# Reading a nanobody interface on a DUF985 domain, one mutation at a time

The surface covered here is a shallow, mixed patch. Small alanines and serines lie on neighbouring strands, with a threonine, a glutamate, an isoleucine and a histidine close by. Around them, loops add prolines, a valine, a leucine and an arginine. A binder has to satisfy greasy, polar and charged neighbours at once.

The target is a DUF985 domain-containing protein from Pseudonocardiaceae; DUF marks a domain of unknown function. The binder is a nanobody, a single antibody domain that reaches its target mostly through three loops, the CDRs. Everything said here about structure and binding is computed, and none of it has been measured in a laboratory.

Target sequence: MPTPSEIIEHLGLVPLPVEGGLFTQSHRSSEASAIYYLLEPPSVSARHRLDRLEIWLFHGGSPVAMTLESPDGSISHVVLGLDVAAGQRPQVVVPAGVWQSASSLGTWSLVGTVVVPPYTDDSVEFSGS

Starting nanobody: QVQLQESGGGLVQAGGSLRLSCAASGQISSILAMGWFRQAPGKEREFVALIILDDGSTYYADSVQGRFTISRDNAETTVYLQMNSLKPEDTAVYYCAALVIIEDGGPYLYYYWGQGTQVTVSS

The two are predicted to dock like this:
């Protein structure tokens, strides 16, 4: 397994403002945007929602705990990871309007996220302190 | 809020053992996981071990795998870190951490921290 430092260096990861974690954009077109996203505890993906679809794809490291709140107020907890027999899922779809927060359950987690249509600074809402 | 109290740090020779403990108090029903991070001088705080309170699943940093064991007391919200085969590189302040689901304003994940306990491994 690569180290977090190797991942950061070779993928060119930089801090993700406000949300947390380290990222780089791997794709952008009129149809979608995608990033590599590295979570290293105690850094988390801060609670936010998008006005559009986001798909999380597990790539490596420790599994990721995710907390989702649907517009109807229902709350679900999902673990993004490869141990499907334990109920983990390697892919999680977050519909538009769903509040999300995430944390790695170990040293680091590398994921991809795809946003459709492409992510813009105006597409995201963070819960304030 | 969650409060965390560590104990068990100290000075030990290389190859020795120590056991850390951490007791949680306050809004403990909101704790998803508890564990340990450490910080050596001039370095960032780094992950050591975590236990999921619901199902007992454990996760370890590669550098401690096979030497450290995290466990918990089922009757209390207390976790333990058994540290065996200690090396000088394990010297650090060890922080208890709780990964908590905060419900205020909608659910989100957040870390609470203890004050830290010093572990020093002499060569």
């Amino acid at each position: 397994m690569p180290t977090p430092s190797e991942i950061i260096e070779h993928l060119g990861l930089v801090p993700l403002p406000v949300e947390g974690g380290l990222f780089t954009q791997s794709h952008r077109s009129s149809e979608a945007s995608a990033i590599y996203y590295l979570l290293e505890p105690p850094s988390v993906s801060a609670r936010h929602r998008l006005d559009r679809l986001e798909i999380w794809l597990f790539h490596g490291g420790s599994p990721v705990a995710m907390t989702l709140e649907s517009p109807d107020g229902s709350i679900s907890h999902v673990v993004l990871g490869l141990d499907v027999a334990a109920g983990q899922r390697p892919q999680v779809v977050v519909p538009a309007g769903v509040w999300q927060s995430a944390s790695s359950l170990g040293t680091w987690s590398l994921v991809g996220t795809v946003v459709v249509p492409p992510y813009t600074d105006d597409s995201v809402e963070f819960s304030g302190s | 809020q969650v409060q965390l109290q560590e104990s068990g740090g100290g000075l030990v020779q290389a190859g020795g053992s120590l056991r850390l403990s951490c007791a949680a108090s306050g809004q403990i029903s909101s704790i998803l996981a508890m564990g340990w991070f450490r910080q050596a001088p001039g370095k960032e705080r780094e992950f050591v071990a975590l236990i999921i309170l619901d199902d007992g699943s454990t996760y370890y940093a590669d550098s401690v795998q096979g030497r450290f064991t995290i466990s918990r007391d089922n009757a209390e919200t207390t976790v333990y870190l058994q540290m065996n085969s200690l090396k000088p590189e394990d010297t650090a302040v060890y922080y208890c951490a709780a990964l908590v689901i905060i419900e205020d304003g909608g659910p989100y994940l957040y870390y609470y921290w203890g004050q830290g306990t010093q572990v020093t491994v002499s060569s």

Residues are numbered sequentially along each chain as shown, not by an antibody scheme.

In the starting model, CDR3 does most of the work. The binder's L99, I101, P107, Y108, L109 and Y111 spread over the target's strands and the loop holding P41, P42 and V44. CDR2 supplies L50, I52 and Y59, which gather around the target's L105. Framework residues F37, F47 and W113 cover the edges. Each variant below is compared with the baseline, meaning the best design so far.

## G106S in CDR3

Can a glycine in the middle of CDR3 take on a small polar side chain?

Result: G106S is inferior to the baseline by the score, so the baseline stays as it was. In the baseline, G106 sits near the target's R47 and E69 but makes only slight contact with them. The variant has no reliable modelled pose, so the fate of those contacts is unknown. One possible reason is that serine's extra bulk doesn't suit this spot.

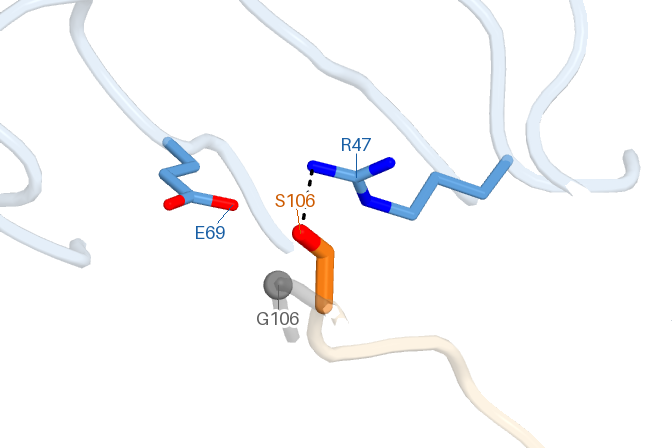
Close-up of G106S near the target's R47 and E69, with the old side chain in gray, the new one in orange and the target's residues in blue. Dashes in these pictures mark polar contacts in a single prediction; some don't hold up in repeat predictions, and the text doesn't count them.

## Y111A in CDR3

How much depends on the large aromatic side chain at Y111, near the end of CDR3?

Result: by the model, Y111A is far less likely to bind, and the baseline is kept. Y111 rests against the target's P41, P42 and V44. Alanine keeps only a stub of that side chain, and the model offers no trustworthy pose for it. The likely cost is the loss of broad contact with this greasy loop.

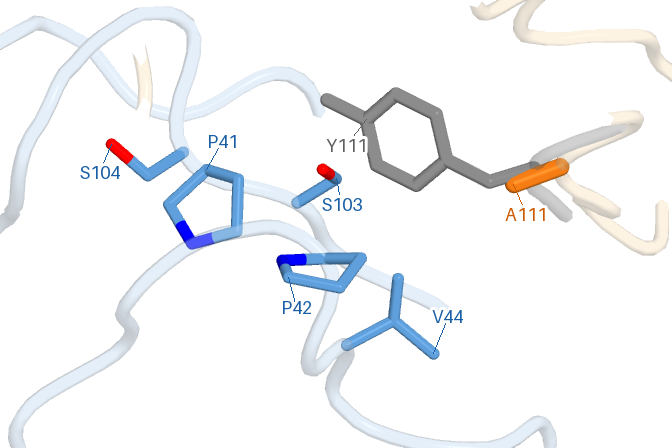
Close-up of Y111A, laid onto the earlier design's pose, with the target's P41, P42, V44, S103 and S104.

## L99F in CDR3

L99 lies early in CDR3. Would a larger, aromatic side chain do better there?

Result: L99F is far inferior by the score, and the baseline doesn't change. The original leucine sits against S103 on a target strand. No dependable pose is available for phenylalanine, so the contacts can't show what goes wrong. Its greater size may be hard to fit here.

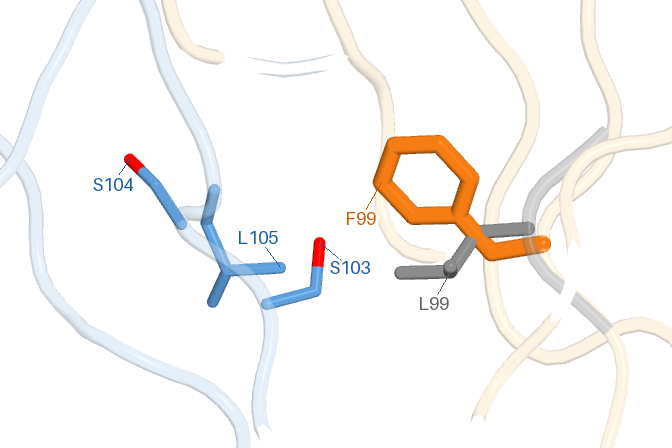
Close-up of L99F, laid onto the earlier design's pose, with the target's S103, S104 and L105.

## Y111F in CDR3

Back at Y111, what if the aromatic ring stays and only the hydroxyl group goes?

Result: Y111F is less likely to bind, by the model, and isn't carried forward. The drop is plain, though smaller than the one for Y111A. The baseline tyrosine touches P41, P42 and V44, with no hydrogen bond listed, and the variant's pose is too uncertain to compare. The hydroxyl seems to help, but the contacts don't say how.

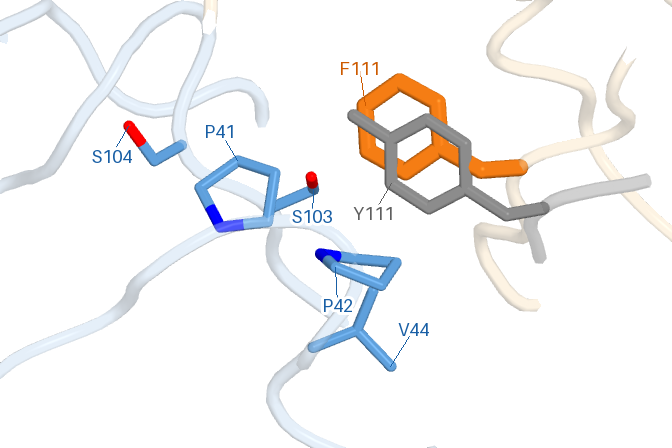
Close-up of Y111F with the target's P41, P42, V44, S103 and S104.

## L109V in CDR3

L109 sits in the later part of CDR3. Can it be trimmed to valine, which is still greasy but shorter?

Result: the score puts L109V far below the baseline, which remains in place. L109 nestles against the target's A65, A102 and S103, while its backbone hydrogen-bonds to S101. What survives of this in the variant is unclear, because its pose isn't predicted with confidence. A shorter side chain probably fills less of the space between the strands' small residues.

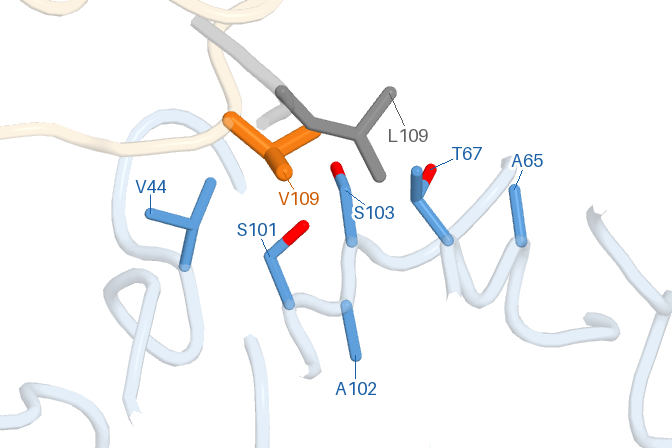
Close-up of L109V with the target's V44, A65, T67, S101, A102 and S103.

## I101N in CDR3

Would a polar side chain serve better than a greasy one at I101, in the first half of CDR3?

Result: I101N is inferior by the score, and the baseline carries on. I101 lies against the target's H77. With asparagine there, the model doesn't settle on a reliable pose. A plausible reading is that this spot favors a greasy side chain, and asparagine gives that up.

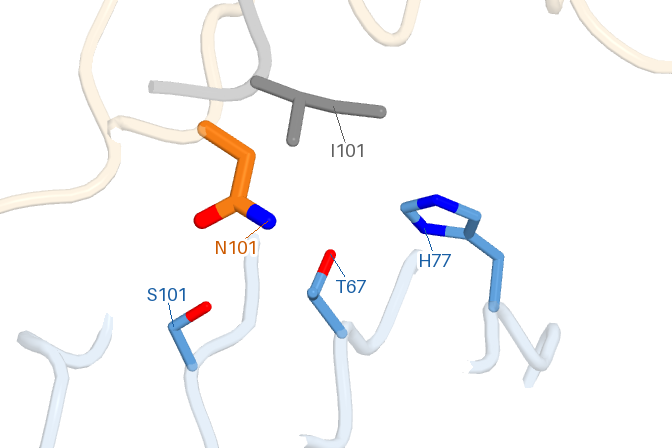
Close-up of I101N with the target's T67, H77 and S101.

## I101K in CDR3

What about a long, positively charged side chain at the same place?

Result: I101K is also less likely to bind than the baseline, by the model, so I101 is retained. The contact at stake is again the one with H77, and again no pose can be trusted. Lysine is long but charged, asparagine short and neutral. What they share is polarity, which may be what counts against both.

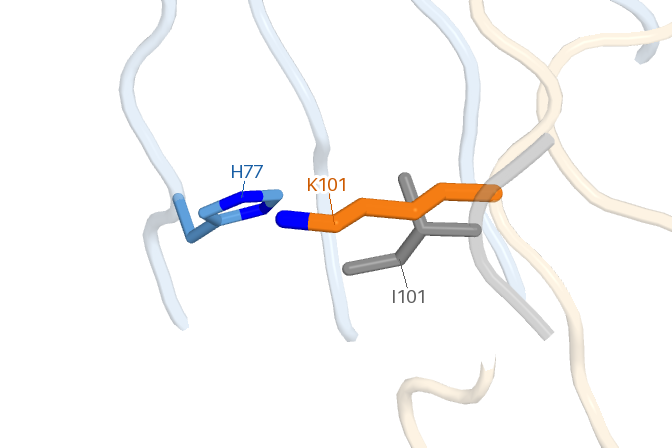
Close-up of I101K with the target's H77.

## I52V in CDR2

In CDR2, does I52 need its full size, or will the slightly smaller valine do?

Result: I52V is superior by the score and becomes the new baseline. Both side chains rest on the target's L105, and no other listed contact changes. The contacts therefore don't explain the gain. A slightly slimmer greasy side chain may simply fit better here.

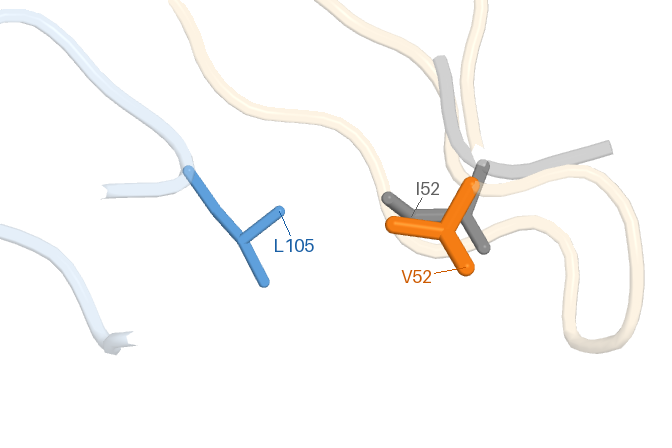
Close-up of I52V with the target's L105.

## Y59I in CDR2

Y59 lies at the far end of CDR2. Can a branched, greasy side chain stand in for its aromatic ring?

Result: by the model, Y59I is far less likely to bind, and the I52V baseline holds. Y59 spans the target's P63 and L105. Isoleucine's pose is uncertain, so it isn't known whether either contact remains. Being smaller and lacking a ring, it may not cover both residues as well.

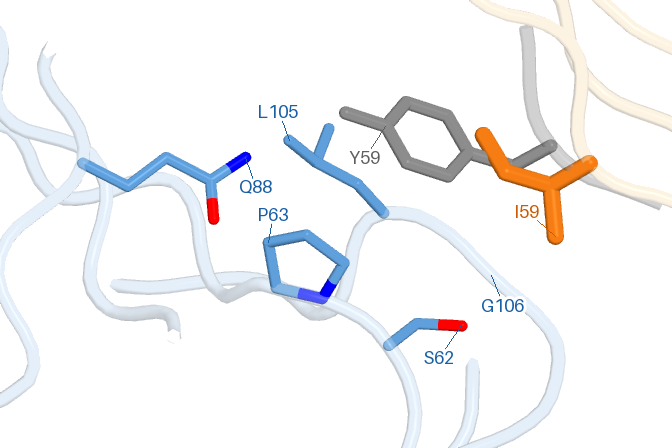
Close-up of Y59I with the target's S62, P63, Q88, L105 and G106.

## L99V in CDR3

Phenylalanine enlarged the side chain at L99. What happens if it shrinks instead?

Result: L99V falls far below the baseline by the score and is not kept. The leucine's neighbour on the target is S103, and the valine variant comes without a dependable pose. Since both the larger and the smaller side chain do badly, size at this position may matter in both directions.

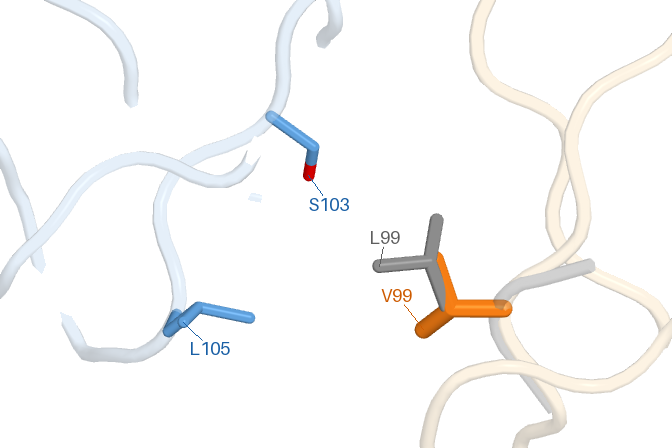
Close-up of L99V, laid onto the earlier design's pose, with the target's S103 and L105.

## L99I in CDR3

Isoleucine has the same number of atoms as leucine, branched differently. Is that close enough at L99?

Result: it is far inferior by the score, and leucine stays in the baseline. The contact in question is still the one with S103, and its fate is again unclear for want of a confident pose. Size and greasiness are nearly unchanged, so the position may also be sensitive to the side chain's shape.

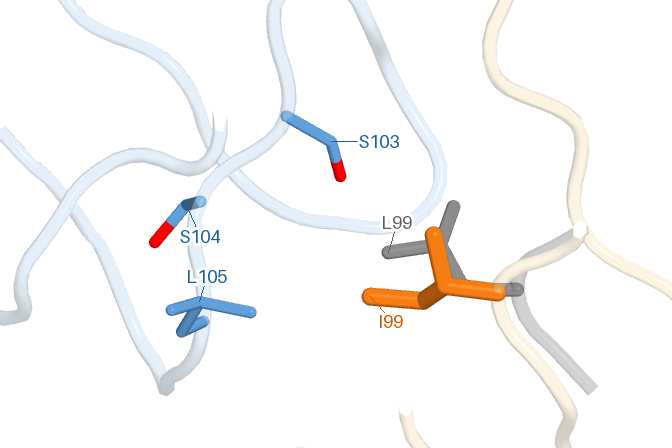
Close-up of L99I with the target's S103, S104 and L105.

## P107T in CDR3

P107 is a rigid, greasy residue in CDR3. Can threonine, small and able to hydrogen-bond, replace it?

Result: P107T is more likely to bind, by the model, and it becomes the baseline alongside I52V. The proline touches the target's T67, E69 and I75, and its backbone hydrogen-bonds to R47. Threonine keeps all of this and adds hydrogen bonds to E69 from both its backbone and its side chain. The binder's G105 loses its own backbone bond to R47. The new polar contacts with E69 probably outweigh that loss.

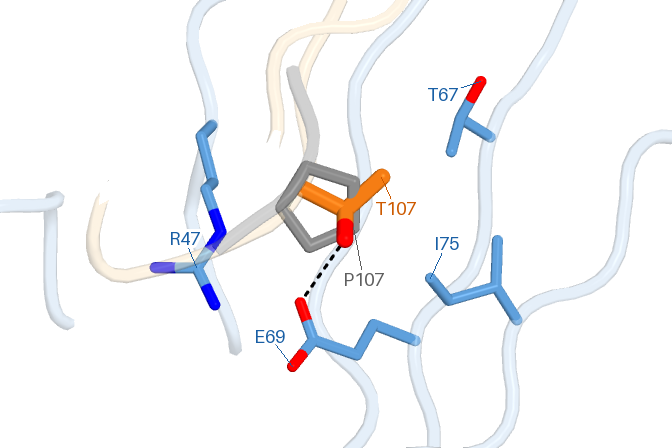
Close-up of P107T with the target's R47, T67, E69 and I75.

## T107L in CDR3

Now that residue 107 is threonine, would a larger, purely greasy side chain improve on it?

Result: T107L is far inferior to the baseline by the score, so threonine is kept. T107 touches T67, E69 and I75 and hydrogen-bonds to E69. Leucine keeps the contact with I75 and the backbone bond to R47, but loses its contacts with T67 and E69, including both hydrogen bonds to E69. Its side chain can't form hydrogen bonds, which likely makes it a poor partner for the charged glutamate.

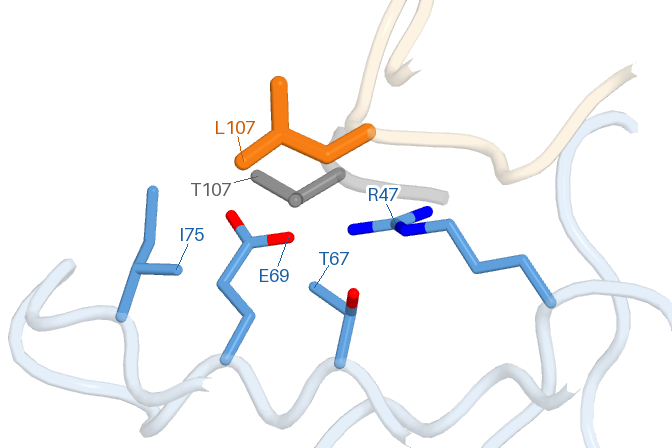
Close-up of T107L with the target's R47, T67, E69 and I75.

## Y108V in CDR3

Next door, does Y108 need to be aromatic?

Result: the model rates Y108V far less likely to bind, and the baseline is unchanged. Tyrosine and valine both sit against the target's R47, so the list of contacts alone doesn't account for the drop. Valine is much smaller and has no ring, so it may cover the arginine less fully.

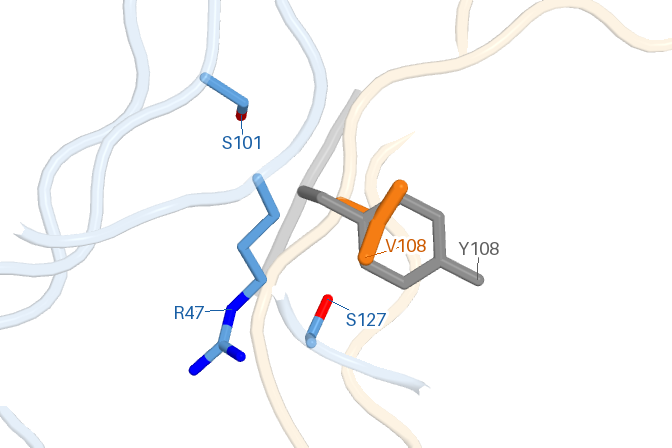
Close-up of Y108V with the target's R47, S101 and S127.

## L109F in CDR3

Valine made the side chain at L109 shorter. What does a larger, aromatic one do?

Result: L109F is far superior by the score and joins I52V and P107T in the baseline. In the previous baseline, L109 touches the target's A65 and A102, and its backbone hydrogen-bonds to S101. Phenylalanine reaches A65, M66, T67, S101, A102 and S103. The backbone bond to S101 is no longer listed, and T107 loses its backbone bond to R47, while I101 gains contact with T67. The broad ring probably makes good use of a surface lined with small residues.

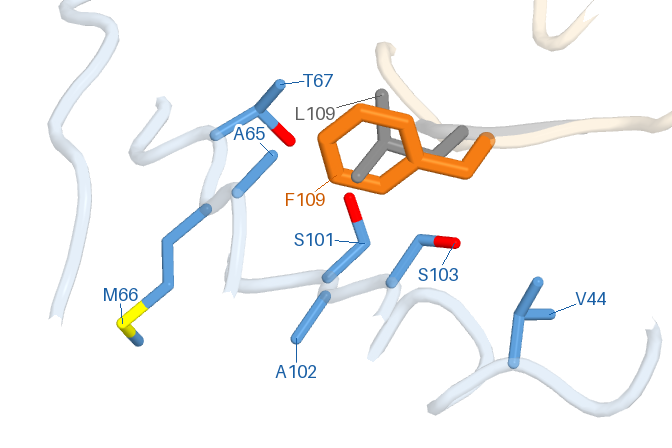
Close-up of L109F with the target's V44, A65, M66, T67, S101, A102 and S103.

## Y111Q in CDR3

Could a fairly long polar side chain replace the ring at Y111?

Result: Y111Q is far less likely to bind, by the model, and tyrosine stays. The baseline contacts are still P41, P42 and V44, and the glutamine variant has no pose firm enough to compare. Glutamine has length but neither a ring nor much greasy surface, a weak match for prolines and a valine.

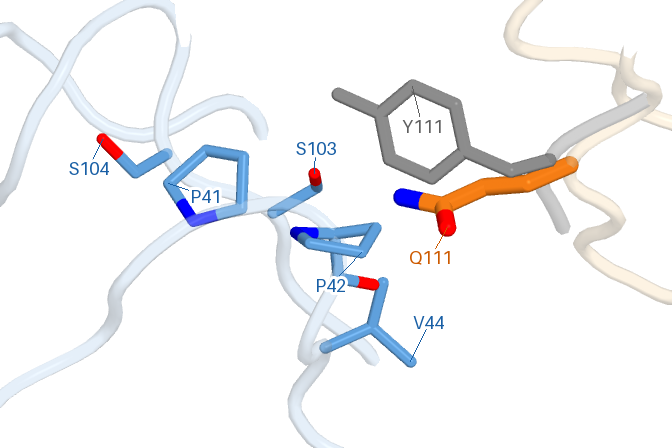
Close-up of Y111Q, laid onto the earlier design's pose, with the target's P41, P42, V44, S103 and S104.

## Y111H in CDR3

Histidine has a ring and is polar too. Is that enough at Y111?

Result: no; by the score, Y111H is far inferior, and the baseline stands. Here the pose can be read. Of the tyrosine's three neighbours, histidine keeps only P42, losing P41 and V44. Nearby, the binder's F37 also loses its contact with P42. Histidine's smaller ring likely covers too little of this loop.

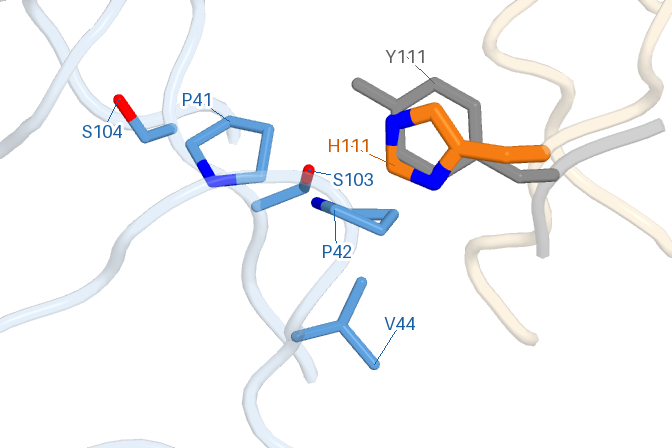
Close-up of Y111H with the target's P41, P42, V44, S103 and S104.

## F109G in CDR3

How much rests on the side chain now at F109? Glycine removes it entirely.

Result: F109G is far less likely to bind, by the model, and F109 is retained. All six of the phenylalanine's neighbours, A65, M66, T67, S101, A102 and S103, are lost, leaving only a faint touch on V44. T107 also loses its contact with T67 and its backbone bond to E69. Without a side chain, this position can't fill the surface between the strands.

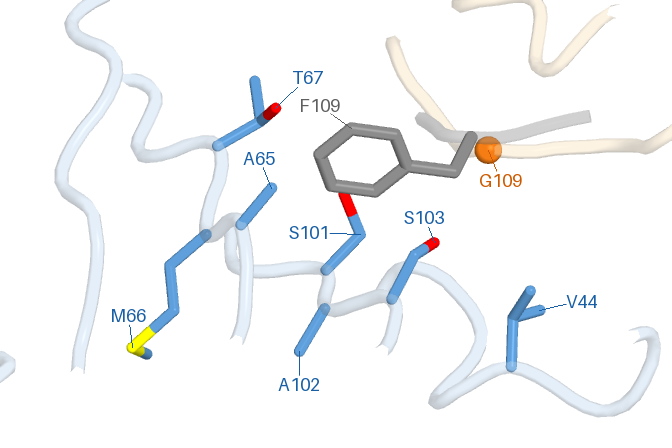
Close-up of F109G with the target's V44, A65, M66, T67, S101, A102 and S103.

## The best design

The best design is the starting nanobody with I52V, P107T and L109F. By the model, it is far more likely to bind than the start, and its predicted interface is confident.

Final nanobody: QVQLQESGGGLVQAGGSLRLSCAASGQISSILAMGWFRQAPGKEREFVALIVLDDGSTYYADSVQGRFTISRDNAETTVYLQMNSLKPEDTAVYYCAALVIIEDGGTYFYYYWGQGTQVTVSS

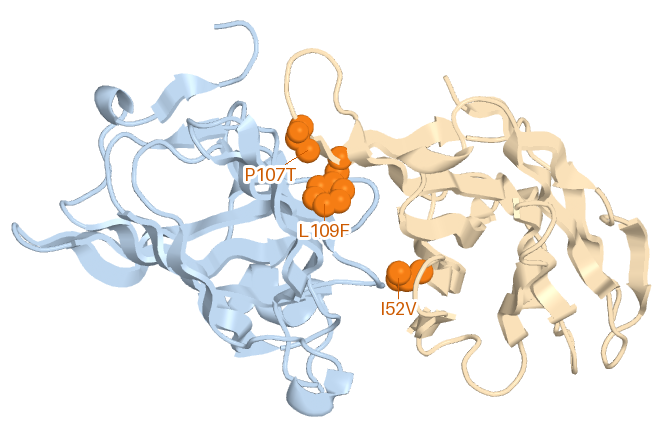
The whole final complex, with the target in pale blue, the binder in pale orange and the side chains that differ from the start as orange spheres.

## What this target wants from a binder

The predictions favor a CDR3 that is mostly greasy and aromatic, with one well-placed polar residue. Position 109 faces the strands' small residues and wants a large side chain: phenylalanine does better than leucine, while valine and glycine do much worse. Position 111 wants tyrosine against P41, P42 and V44. Losing only the hydroxyl costs less than changing to alanine, glutamine or histidine.

Position 107 sits beside the target's E69 and I75. Threonine, which can hydrogen-bond to the glutamate, is favored over proline, and leucine is best avoided. Position 108 favors tyrosine over valine against R47. Position 99 favors leucine over phenylalanine, valine and isoleucine, though without reliable poses the reason remains open. Position 101 favors isoleucine near H77 over asparagine or lysine. Glycine is the better choice at 106, where serine does worse.

In CDR2, the target's L105 wants greasy company. Valine is modestly preferred to isoleucine at position 52, and tyrosine is strongly preferred to isoleucine at 59. The framework residues F37, F47 and W113, along with L50 in CDR2, also touch the target in the model, but no variant changes them, so their importance is untested.

The broader lesson is to match each side chain to its neighbours: broad rings over prolines and small strand residues, and a hydrogen-bonding group beside the glutamate. Even small changes in shape can matter, and a similar list of contacts doesn't guarantee a similar prediction.